The target was the bacterial biotin carboxyl carrier protein of acetyl-CoA carboxylase, possibly a single domain of it.

Target sequence: GHTVKSPMVGTFYRASNPGAKPFVEIGDTIKEGETICIVEAMKILNEIEADKSGTVTKILVDNGQAVEYGQPLYVIE

Starting antibody Fv, numbered sequentially along each chain: VH: QVQLKESGPGLVAPSQSLSITCTVSGFSGILKRVNWVRQPPEKGLEWLGMIHTNSRTDYNSALKSRLSITKDNSKSQVFLKMNSLQTDDTARYYCAMDPNLQGLQYWGQGTLVTVSA VL: NIMMTQSPSSLAVSAGEKVTMSCKSSQSLYNSDFDINQLAWYQQKPGQSPKLLIYWASNRASGVPDRFTGSGSGTDFTLTINSVQTEDLAVYYCHQSYEGNTFGGGTKLEIK

The two are predicted to dock like this:
């Protein structure tokens, strides 16, 4: 399947605030351009958009974990 | 430049349904967090609900049973449907968009809906 | 549901004076993931749509004059206009987006 990768270094968050519904869950069908997570760096909330349409089959990073440039975040099929 | 414009019926009879279309221009991509807000004459703002980029919706809990928000990204349109209107639903209805999680940056001019026999 | 209470409901001042108005929420609006308070202020001039002034409690939106200052955290927030101008005649609303969305009742500012 296609992997959606982080475009930057930062902290990965699945939702817009603690306790809120995540932007995506395993099994969700998403379209190119939809927000799927936030990567936060220095108080800038970078909405990461799906670069391809598909169904989310894996989430590769835990909420609140650091990510690097190019790090896989999601698998979609 | 991003513009929002509401189009609605103007006058609606009690117990009927309201349908309003919000058309977004000057914004590329999938519409982000389009909200509906109403304002009765001489009164404050009341949030009604919103639709997310993935089409998930959130609604004002007091009105949830009467509201439906949908969208058509290919036409850059968001639709509000509200059932069982009564005279106290008379208000100016706005659509507004939060493009970046920093609040409702873009607002339409609003459309007046009068509920009267 | 988060309730938002604004005070005063109205006030009148002369041009050049400093104005403060209060917004209080029934629950904290602090988002610990991003270290922000999810509180915004909107200005609505007579006959116009609301306009975003302040986001995340203290950040001015683009094009907003620096006489507008937002402050506060948690449950207590303040909008300050350091030197009121005649074009500031409006109703000011606070708005929370932490859980659901709620507007305050508004503070009407008049210029004597």
């Amino acid at each position: 399947g296609h992997t959606v990768k982080s475009p930057m270094v930062g902290t990965f968050y699945r939702a817009s605030n603690p306790g809120a519904k995540p932007f995506v869950e395993i099994g969700d069908t998403i379209k190119e351009g939809e927000t799927i997570c936030i990567v936060e760096a220095m108080k800038i909330l970078n909405e990461i958009e799906a670069d391809k349409s598909g169904t989310v089959t894996k989430i590769l990073v835990d909420n609140g974990q650091a990510v690097e440039y190019g790090q896989p975040l999601y698998v979609i099929e | 430049q991003v513009q929002l414009k509401e189009s609605g019926p103007g006058l609606v009879a009690p117990s009927q349904s309201l349908s309003i279309t919000c058309t977004v221009s000057g914004f590329s991509g999938i519409l982000k967090r389009v909200n509906w807000v109403r304002q009765p004459p001489e009164k404050g703002l009341e949030w009604l609900g919103m639709i997310h980029t993935n089409s998930r919706t959130d609604y004002n809990s007091a009105l949830k049973s009467r509201l439906s928000i949908t969208k058509d990204n290919s036409k850059s349109q968001v639709f509000l449907k509200m059932n069982s209107l009564q005279t106290d639903d008379t208000a100016r209805y706005y659509c507004a968009m939060d493009p970046n999680l920093q609040g409702l940056q873009y607002w339409g001019q609003g459309t007046l809906v009068t509920v009267s026999a | 549901n988060i309730m938002m209470t604004q005070s005063p409901s109205s006030l009148a001042v002369s041009a050049g004076e400093k104005v403060t108005m209060s917004c209080k929420s029934s629950q904290s609006l602090y988002n610990s993931d991003f270290d922000i308070n999810q509180l915004a202020w909107y200005q609505q001039k007579p006959g116009q749509s609301p306009k975003l002034l302040i986001y995340w409690a203290s950040n001015r939106a683009s094009g907003v004059p620096d006489r507008f200052t937002g402050s506060g955290s948690g449950t207590d927030f303040t909008l300050t206009i350091n030197s009121v101008q005649t074009e500031d005649l409006a109703v000011y609303y606070c708005h929370q987006s932490y859980e659901g969305n709620t507007f305050g009742g508004g503070t009407k500012l008049e210029i004597k």

All structures and outcomes described here were computed, and none was measured in an experiment.

## Design 1: light-chain F34I

Light-chain Phe34, in CDR-L1, rested against target Tyr13, Ser16, Ile38, Glu40 and Leu45. With F34I, the antibody was predicted to bind far worse than the starting design, which remained the current lead. No reliable binding pose emerged. Isoleucine is also hydrophobic, but its shorter, branched side chain probably could not cover this largely strand-formed patch as a flat ring did.

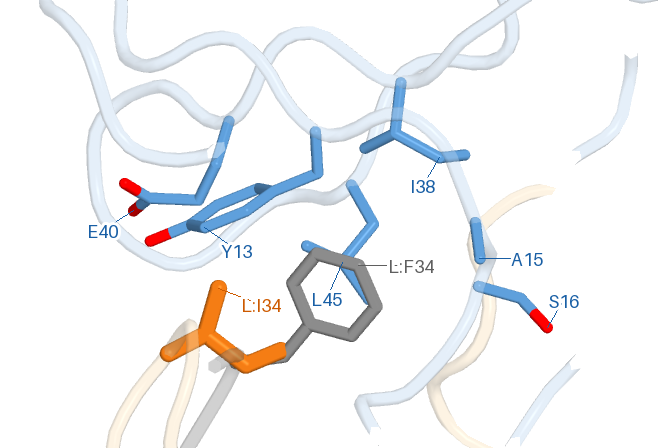
Light-chain F34I beside target Tyr13, Ala15, Ser16, Ile38, Glu40 and Leu45, with the old side chain in gray, the new one in orange and target residues in blue. Dashes in these pictures mark polar contacts in a single prediction; a bond that most other predictions lack is treated as absent in the text.

## Design 2: heavy-chain L101S

L101S replaced a CDR-H3 leucine that lay against target Ile38 and Glu47. Predicted affinity fell sharply, and the substitution was dropped. The complex could not be modelled with confidence. A small, polar serine would offer little to the hydrocarbon side chain of target Ile38, so lost nonpolar contact was a likely cause.

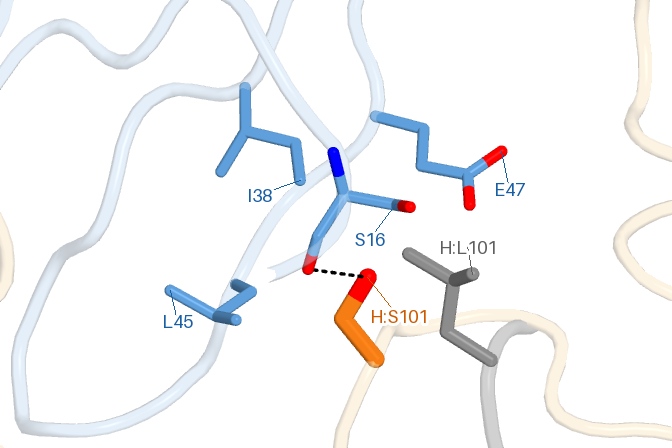
Heavy-chain L101S with target Ser16, Ile38, Leu45 and Glu47.

## Design 3: heavy-chain I30Y

In CDR-H1, heavy-chain Ile30 sat against Gly33 in a target loop. I30Y was predicted to diminish binding greatly and was not kept. The variant's placement on the target was uncertain. Because glycine has no side chain, Ile30 lay close to the target backbone, where a tyrosine ring may have been too bulky.

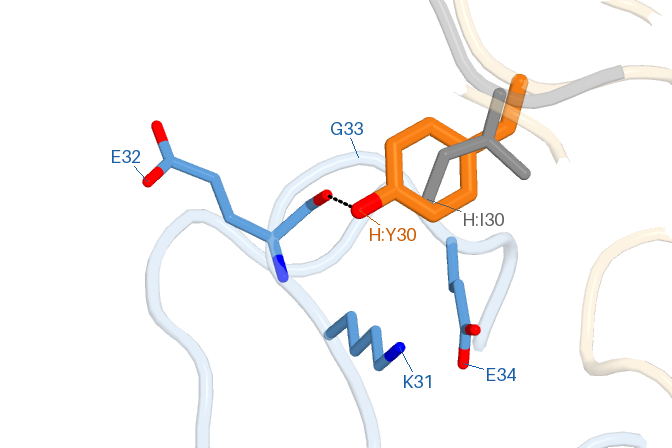
Heavy-chain I30Y near target Lys31, Glu32, Gly33 and Glu34.

## Design 4: heavy-chain N100D

Heavy-chain Asn100, in CDR-H3, only grazed target Glu47. The N100D variant was predicted to bind much worse than the current lead, and no dependable pose was found. Aspartate is almost the same shape as asparagine, which pointed to charge: the new carboxylate may have been repelled by that of target Glu47.

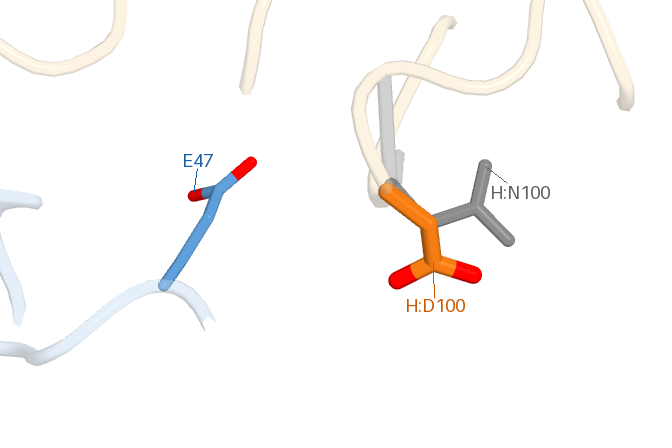
Heavy-chain N100D and target Glu47.

## Design 5: light-chain D35N

D35N altered a CDR-L1 aspartate that lay against target Lys43, forming a salt bridge with it and a hydrogen bond through the antibody backbone. Predicted affinity fell steeply, leaving the current lead in place. The variant had no well-defined pose. Asparagine retains the shape and backbone but cannot form a salt bridge, suggesting that the negative charge mattered here.

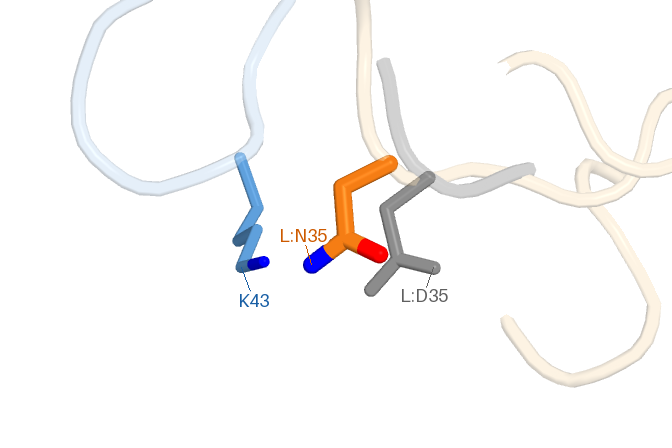
Light-chain D35N and target Lys43.

## Design 6: heavy-chain I30L

I30L exchanged heavy-chain Ile30, which touched target Gly33, for its isomer. This design was predicted to bind far worse and was set aside. As with tyrosine, no trustworthy pose was obtained. Size alone could not account for both results, and the contacts offered no explanation. The branching of isoleucine next to the backbone may have helped shape CDR-H1.

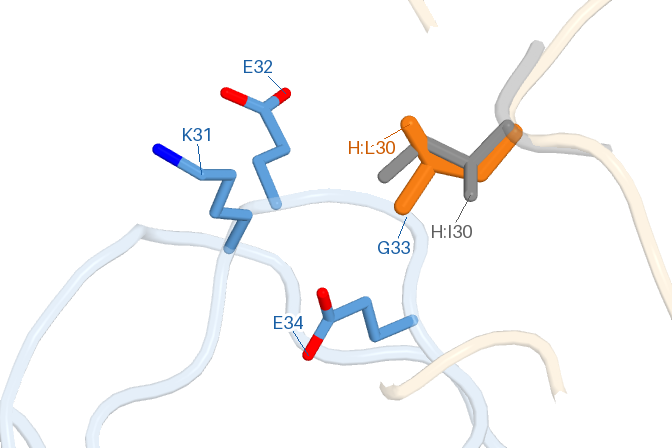
Heavy-chain I30L, superimposed on the earlier design's pose, with target Lys31, Glu32, Gly33 and Glu34.

## Design 7: light-chain N31Y

Light-chain Asn31, in CDR-L1, hydrogen-bonded to the backbone of target Ser16 and touched Asn17 and Pro18 in the same loop. N31Y left predicted affinity essentially unchanged, and the current lead was retained.

Tyr31 still contacted target Asn17 and Pro18 but lacked the hydrogen bond. Light-chain Tyr98 gained contact with target Pro18 while light-chain Asp33 lost it. Light-chain Phe34 also parted from target Glu40, and light-chain Asp35 lost its backbone bond to target Lys43. Aromatic packing around the proline may have offset these losses.

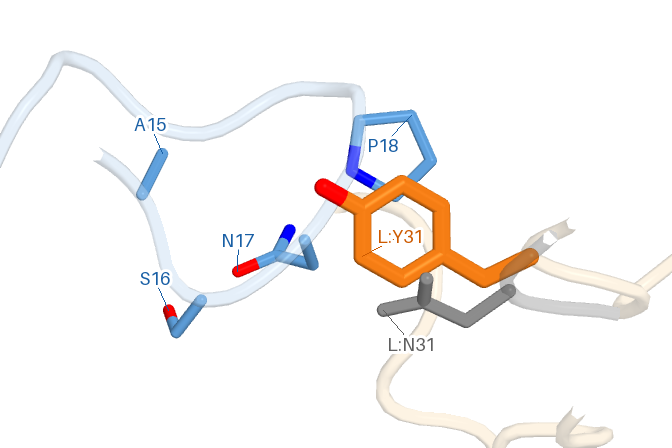
Light-chain N31Y beside target Ala15, Ser16, Asn17 and Pro18.

## Design 8: heavy-chain T53Y

Heavy-chain Thr53, in CDR-H2, made only marginal contact with target Glu34 and Thr35. T53Y was predicted to diminish binding severely and was discarded. The antibody could not be placed reliably on the target. Light contact did not necessarily mean spare room, and the ring probably crowded this target loop.

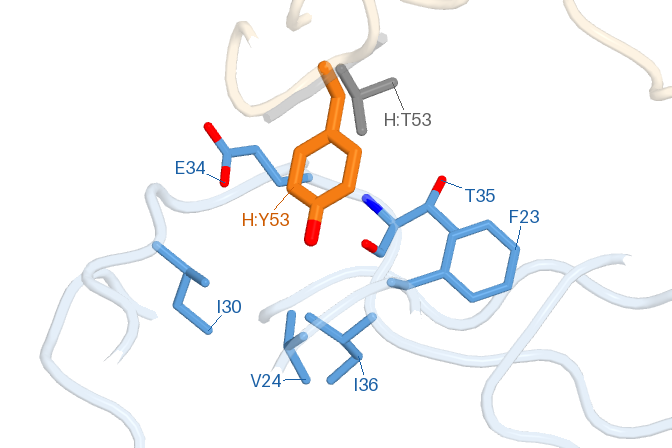
Heavy-chain T53Y, overlaid on the earlier design's pose, with target Phe23, Val24, Ile30, Glu34, Thr35 and Ile36.

## Design 9: heavy-chain L101V

L101V shortened the heavy-chain leucine that met target Ile38 and Glu47. Predicted affinity fell far below that of the current lead, and the pose was again unresolved. Together with the serine result, this suggested that hydrophobic character was not sufficient and that the side chain also needed the reach of leucine.

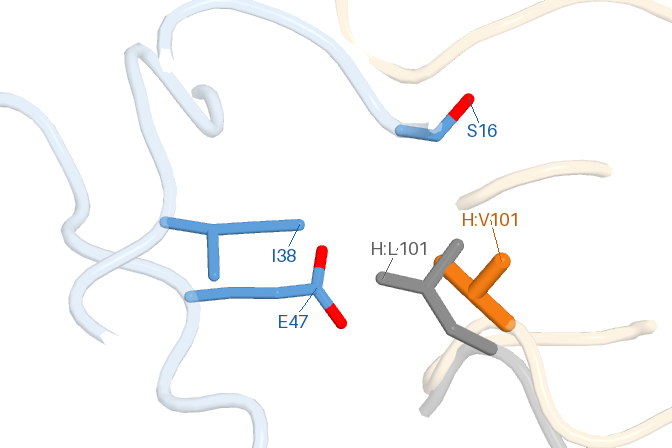
Heavy-chain L101V, overlaid on the earlier design's pose, with target Ser16, Ile38 and Glu47.

## Design 10: light-chain Q38R

Light-chain Gln38, in CDR-L1, just brushed target Ser16 and Asn17. Q38R was predicted to boost binding greatly, and this design became the current lead.

Arg38 lay against target Asn17 and hydrogen-bonded both to it and to the backbone of target Ser16. Light-chain Asn31 traded packing against target Asn17 for a hydrogen bond to it. Further away, light-chain Ile36 came into contact with target Lys43, and heavy-chain Lys32 with target Glu47. The length of arginine and its hydrogen-bond donors probably allowed it to engage a polar loop that glutamine had scarcely reached.

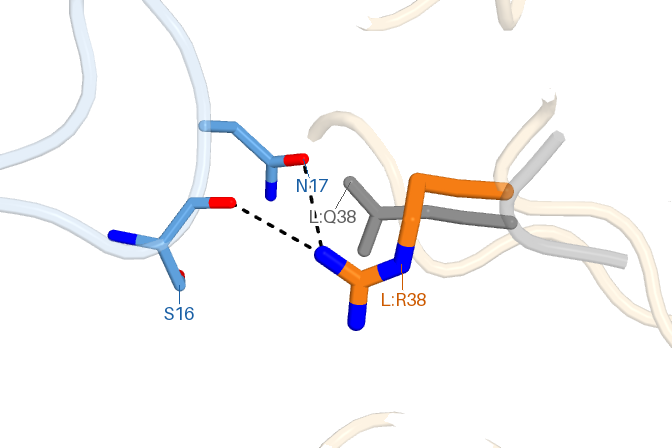
Light-chain Q38R with target Ser16 and Asn17.

## Design 11: light-chain I36D

In the current lead, light-chain Ile36 of CDR-L1 leaned on target Lys43. The I36D variant was predicted to bind far worse and was not carried forward.

Despite its complementary charge, Asp36 made no persistent contact with the target. Light-chain Asp35 lost its packing against target Lys43, and light-chain Asn31 and Arg38 lost their hydrogen bonds to target Asn17, although Asn31 now rested against it. Isoleucine may have suited the hydrocarbon stem of the lysine while steadying CDR-L1.

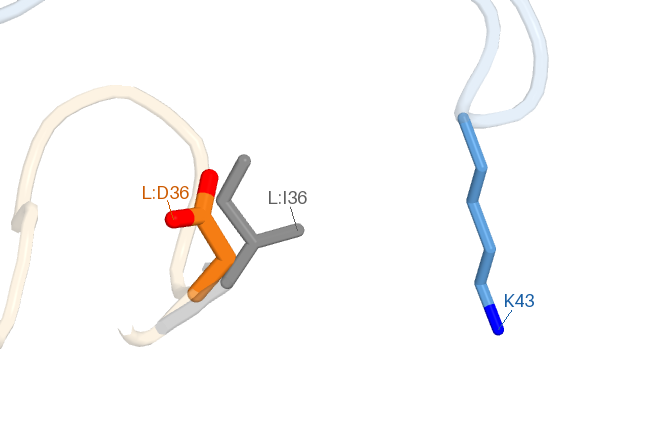
Light-chain I36D and target Lys43.

## Design 12: light-chain N31Q

N31Q lengthened light-chain Asn31, which by then hydrogen-bonded to target Asn17 and the Ser16 backbone and touched Pro18. Predicted affinity fell substantially, so asparagine was kept.

Gln31 preserved the interactions with target Ser16 and Pro18, but neither it nor light-chain Arg38 bonded to target Asn17. Light-chain Asp33 also lost contact with target Pro18. Since the larger tyrosine had been tolerated before Arg38 was introduced, the likely cause was disruption of the newer hydrogen-bond network rather than size alone.

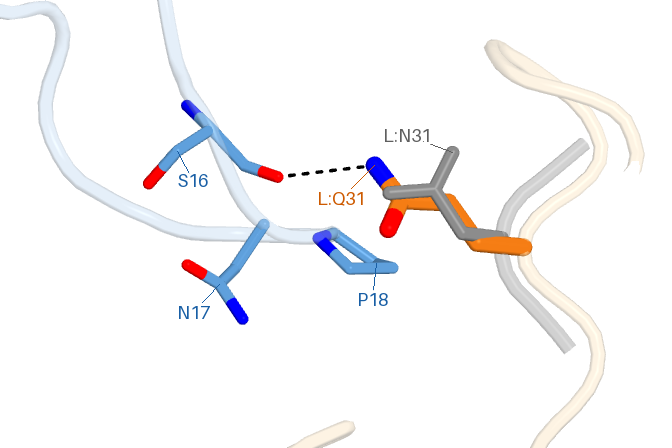
Light-chain N31Q with target Ser16, Asn17 and Pro18.

## Design 13: heavy-chain T53I

In the current lead, heavy-chain Thr53 touched target Glu34 and hydrogen-bonded to the backbone of target Thr35. T53I was predicted to diminish binding sharply and was rejected. No credible pose was obtained. Isoleucine shares the branching of threonine but is larger and has no hydroxyl, so it probably fitted poorly against the polar backbone.

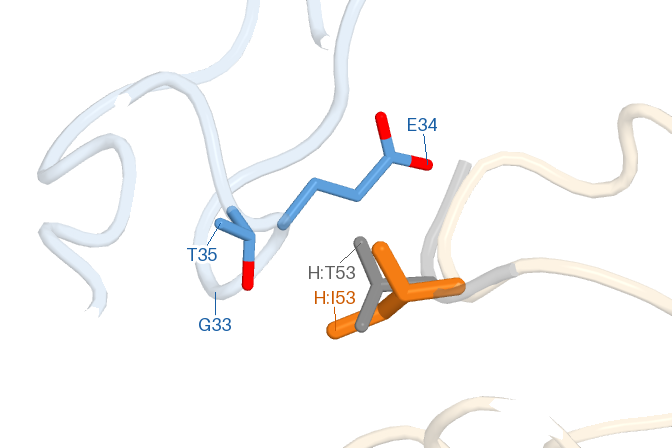
Heavy-chain T53I near target Gly33, Glu34 and Thr35.

## Design 14: light-chain D33W

Light-chain Asp33, in CDR-L1, contacted target Tyr13 and Pro18 and used its own backbone to hydrogen-bond to Tyr13. With D33W added to Q38R, the antibody was predicted to bind better and became the current lead.

Trp33 lacked that hydrogen bond but spread across target Tyr13, Ala15, Ser16, Asn17, Pro18 and Asn63. Light-chain Tyr98 gained a hydrogen bond to the target Pro18 backbone. The broad indole surface apparently outweighed losses elsewhere: the salt bridge from heavy-chain Lys32 to target Glu47, and the packing of heavy-chain Leu101 against target Ile38 and of light-chain Asp35 against target Lys43.

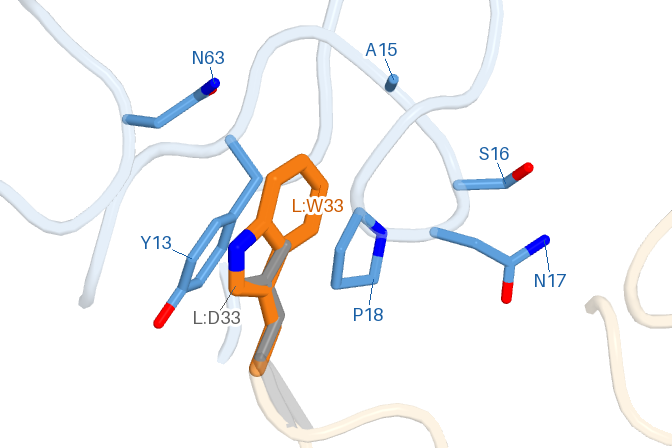
Light-chain D33W with target Tyr13, Ala15, Ser16, Asn17, Pro18 and Asn63.

## Design 15: light-chain W33M

W33M replaced the light-chain tryptophan that spanned target Tyr13, Ala15 through Pro18, and Asn63. The variant was predicted to bind much worse, and tryptophan stayed.

Met33 recovered the backbone hydrogen bond to target Tyr13 but did not reach Ala15 or Asn63. Light-chain Tyr98 lost its packing against target Asn17 and its bond to the Pro18 backbone. Gains elsewhere, including a salt bridge from heavy-chain Lys32 to target Glu49, evidently did not compensate. The site seemed to favor a broad, rigid ring over a flexible nonpolar chain.

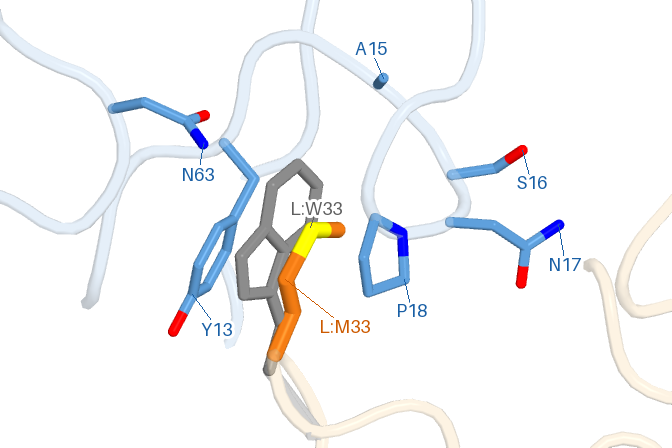
Light-chain W33M with target Tyr13, Ala15, Ser16, Asn17, Pro18 and Asn63.

## Design 16: heavy-chain R33Y

Heavy-chain Arg33, in CDR-H1, formed a salt bridge with Glu47 on a target strand. Predicted affinity fell with R33Y, and the current lead was unchanged.

Tyr33 lay against target Glu47 and hydrogen-bonded to it. Heavy-chain Lys32 shifted from target Glu47 to a salt bridge with Glu49, and heavy-chain Leu101 from target Leu45 to Glu47. A neutral hydroxyl probably replaced the charge pair only in part.

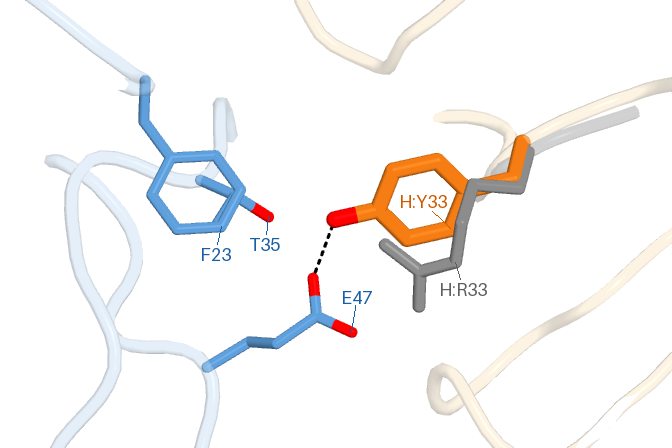
Heavy-chain R33Y near target Phe23, Thr35 and Glu47.

## Design 17: heavy-chain T53R

T53R removed the heavy-chain threonine that hydrogen-bonded to the backbone of target Thr35. The substitution was predicted to diminish binding greatly and was not adopted.

Arg53 instead formed a salt bridge with target Glu49 and a hydrogen bond to the target Gly33 backbone. Meanwhile, heavy-chain Lys32, Arg56 and Leu101 lost contact with target Glu47, Lys21 and Ser16, respectively. Like tyrosine and isoleucine, arginine was probably too large here, and its new polar contacts may have come at the expense of the surrounding fit.

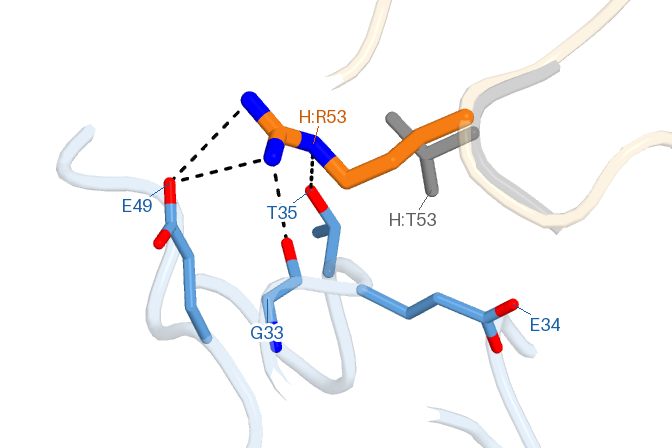
Heavy-chain T53R with target Gly33, Glu34, Thr35 and Glu49.

## Design 18: heavy-chain R56T

Heavy-chain Arg56, in CDR-H2, lay alongside target Lys21. The R56T variant was predicted to bind about as well as the current lead, which was retained. Thr56 had no lasting contact with the target. The original contact, between two positively charged residues, probably contributed little overall.

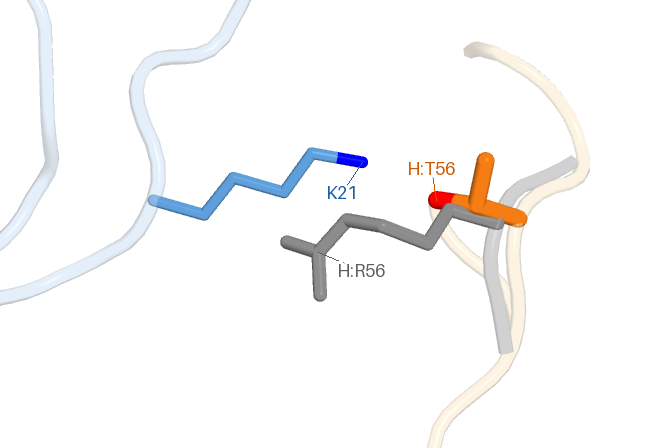
Heavy-chain R56T and target Lys21.

## Final design and target preferences

The best design overall was Design 14, carrying light-chain Q38R+D33W. It was predicted to bind far better than the starting antibody, and its interface was modelled with confidence.

Final sequence: VH: QVQLKESGPGLVAPSQSLSITCTVSGFSGILKRVNWVRQPPEKGLEWLGMIHTNSRTDYNSALKSRLSITKDNSKSQVFLKMNSLQTDDTARYYCAMDPNLQGLQYWGQGTLVTVSA VL: NIMMTQSPSSLAVSAGEKVTMSCKSSQSLYNSWFDINRLAWYQQKPGQSPKLLIYWASNRASGVPDRFTGSGSGTDFTLTINSVQTEDLAVYYCHQSYEGNTFGGGTKLEIK

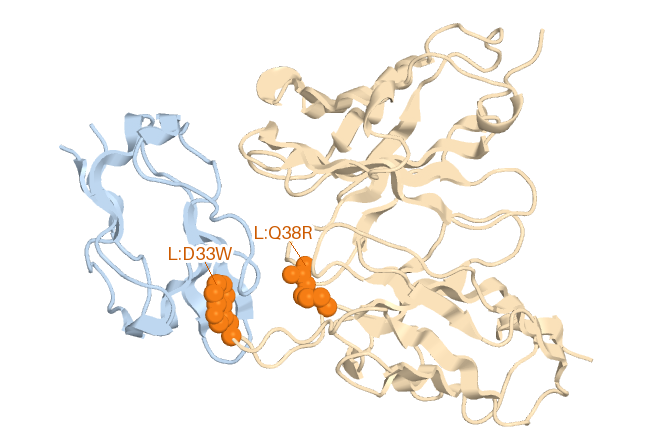
The whole final complex, with the target in pale blue, the antibody in pale orange and the side chains that differ from the start as orange spheres.

The predictions favored a CDR-L1 that closely engaged the target's Ala15–Pro18 loop. This called for a broad aromatic ring at light-chain position 33, and for light-chain Arg38 and Asn31 as hydrogen-bond partners of target Asn17. On the neighboring strands, the preferred residues were light-chain Phe34, over target Tyr13, Ile38 and Leu45, and a full-length leucine at heavy-chain position 101.

Charged target residues were best served, in these predictions, by specific partners. Target Lys43 favored acidic light-chain Asp35 beside nonpolar Ile36, and target Glu47 favored basic heavy-chain Arg33. Along the target's Gly33–Thr35 loop, the predictions favored the small hydroxyl-bearing heavy-chain Thr53 and isoleucine at heavy-chain position 30, whereas heavy-chain position 56 tolerated a shorter, neutral residue.

The changes to avoid, according to the predictions, were shrinking the hydrophobic side chains, enlarging heavy-chain position 53, neutralizing the partners of target Lys43 or Glu47, and adding acid at heavy-chain position 100 or light-chain position 36. Even conservative exchanges, such as heavy-chain I30L and light-chain N31Q, carried large predicted costs.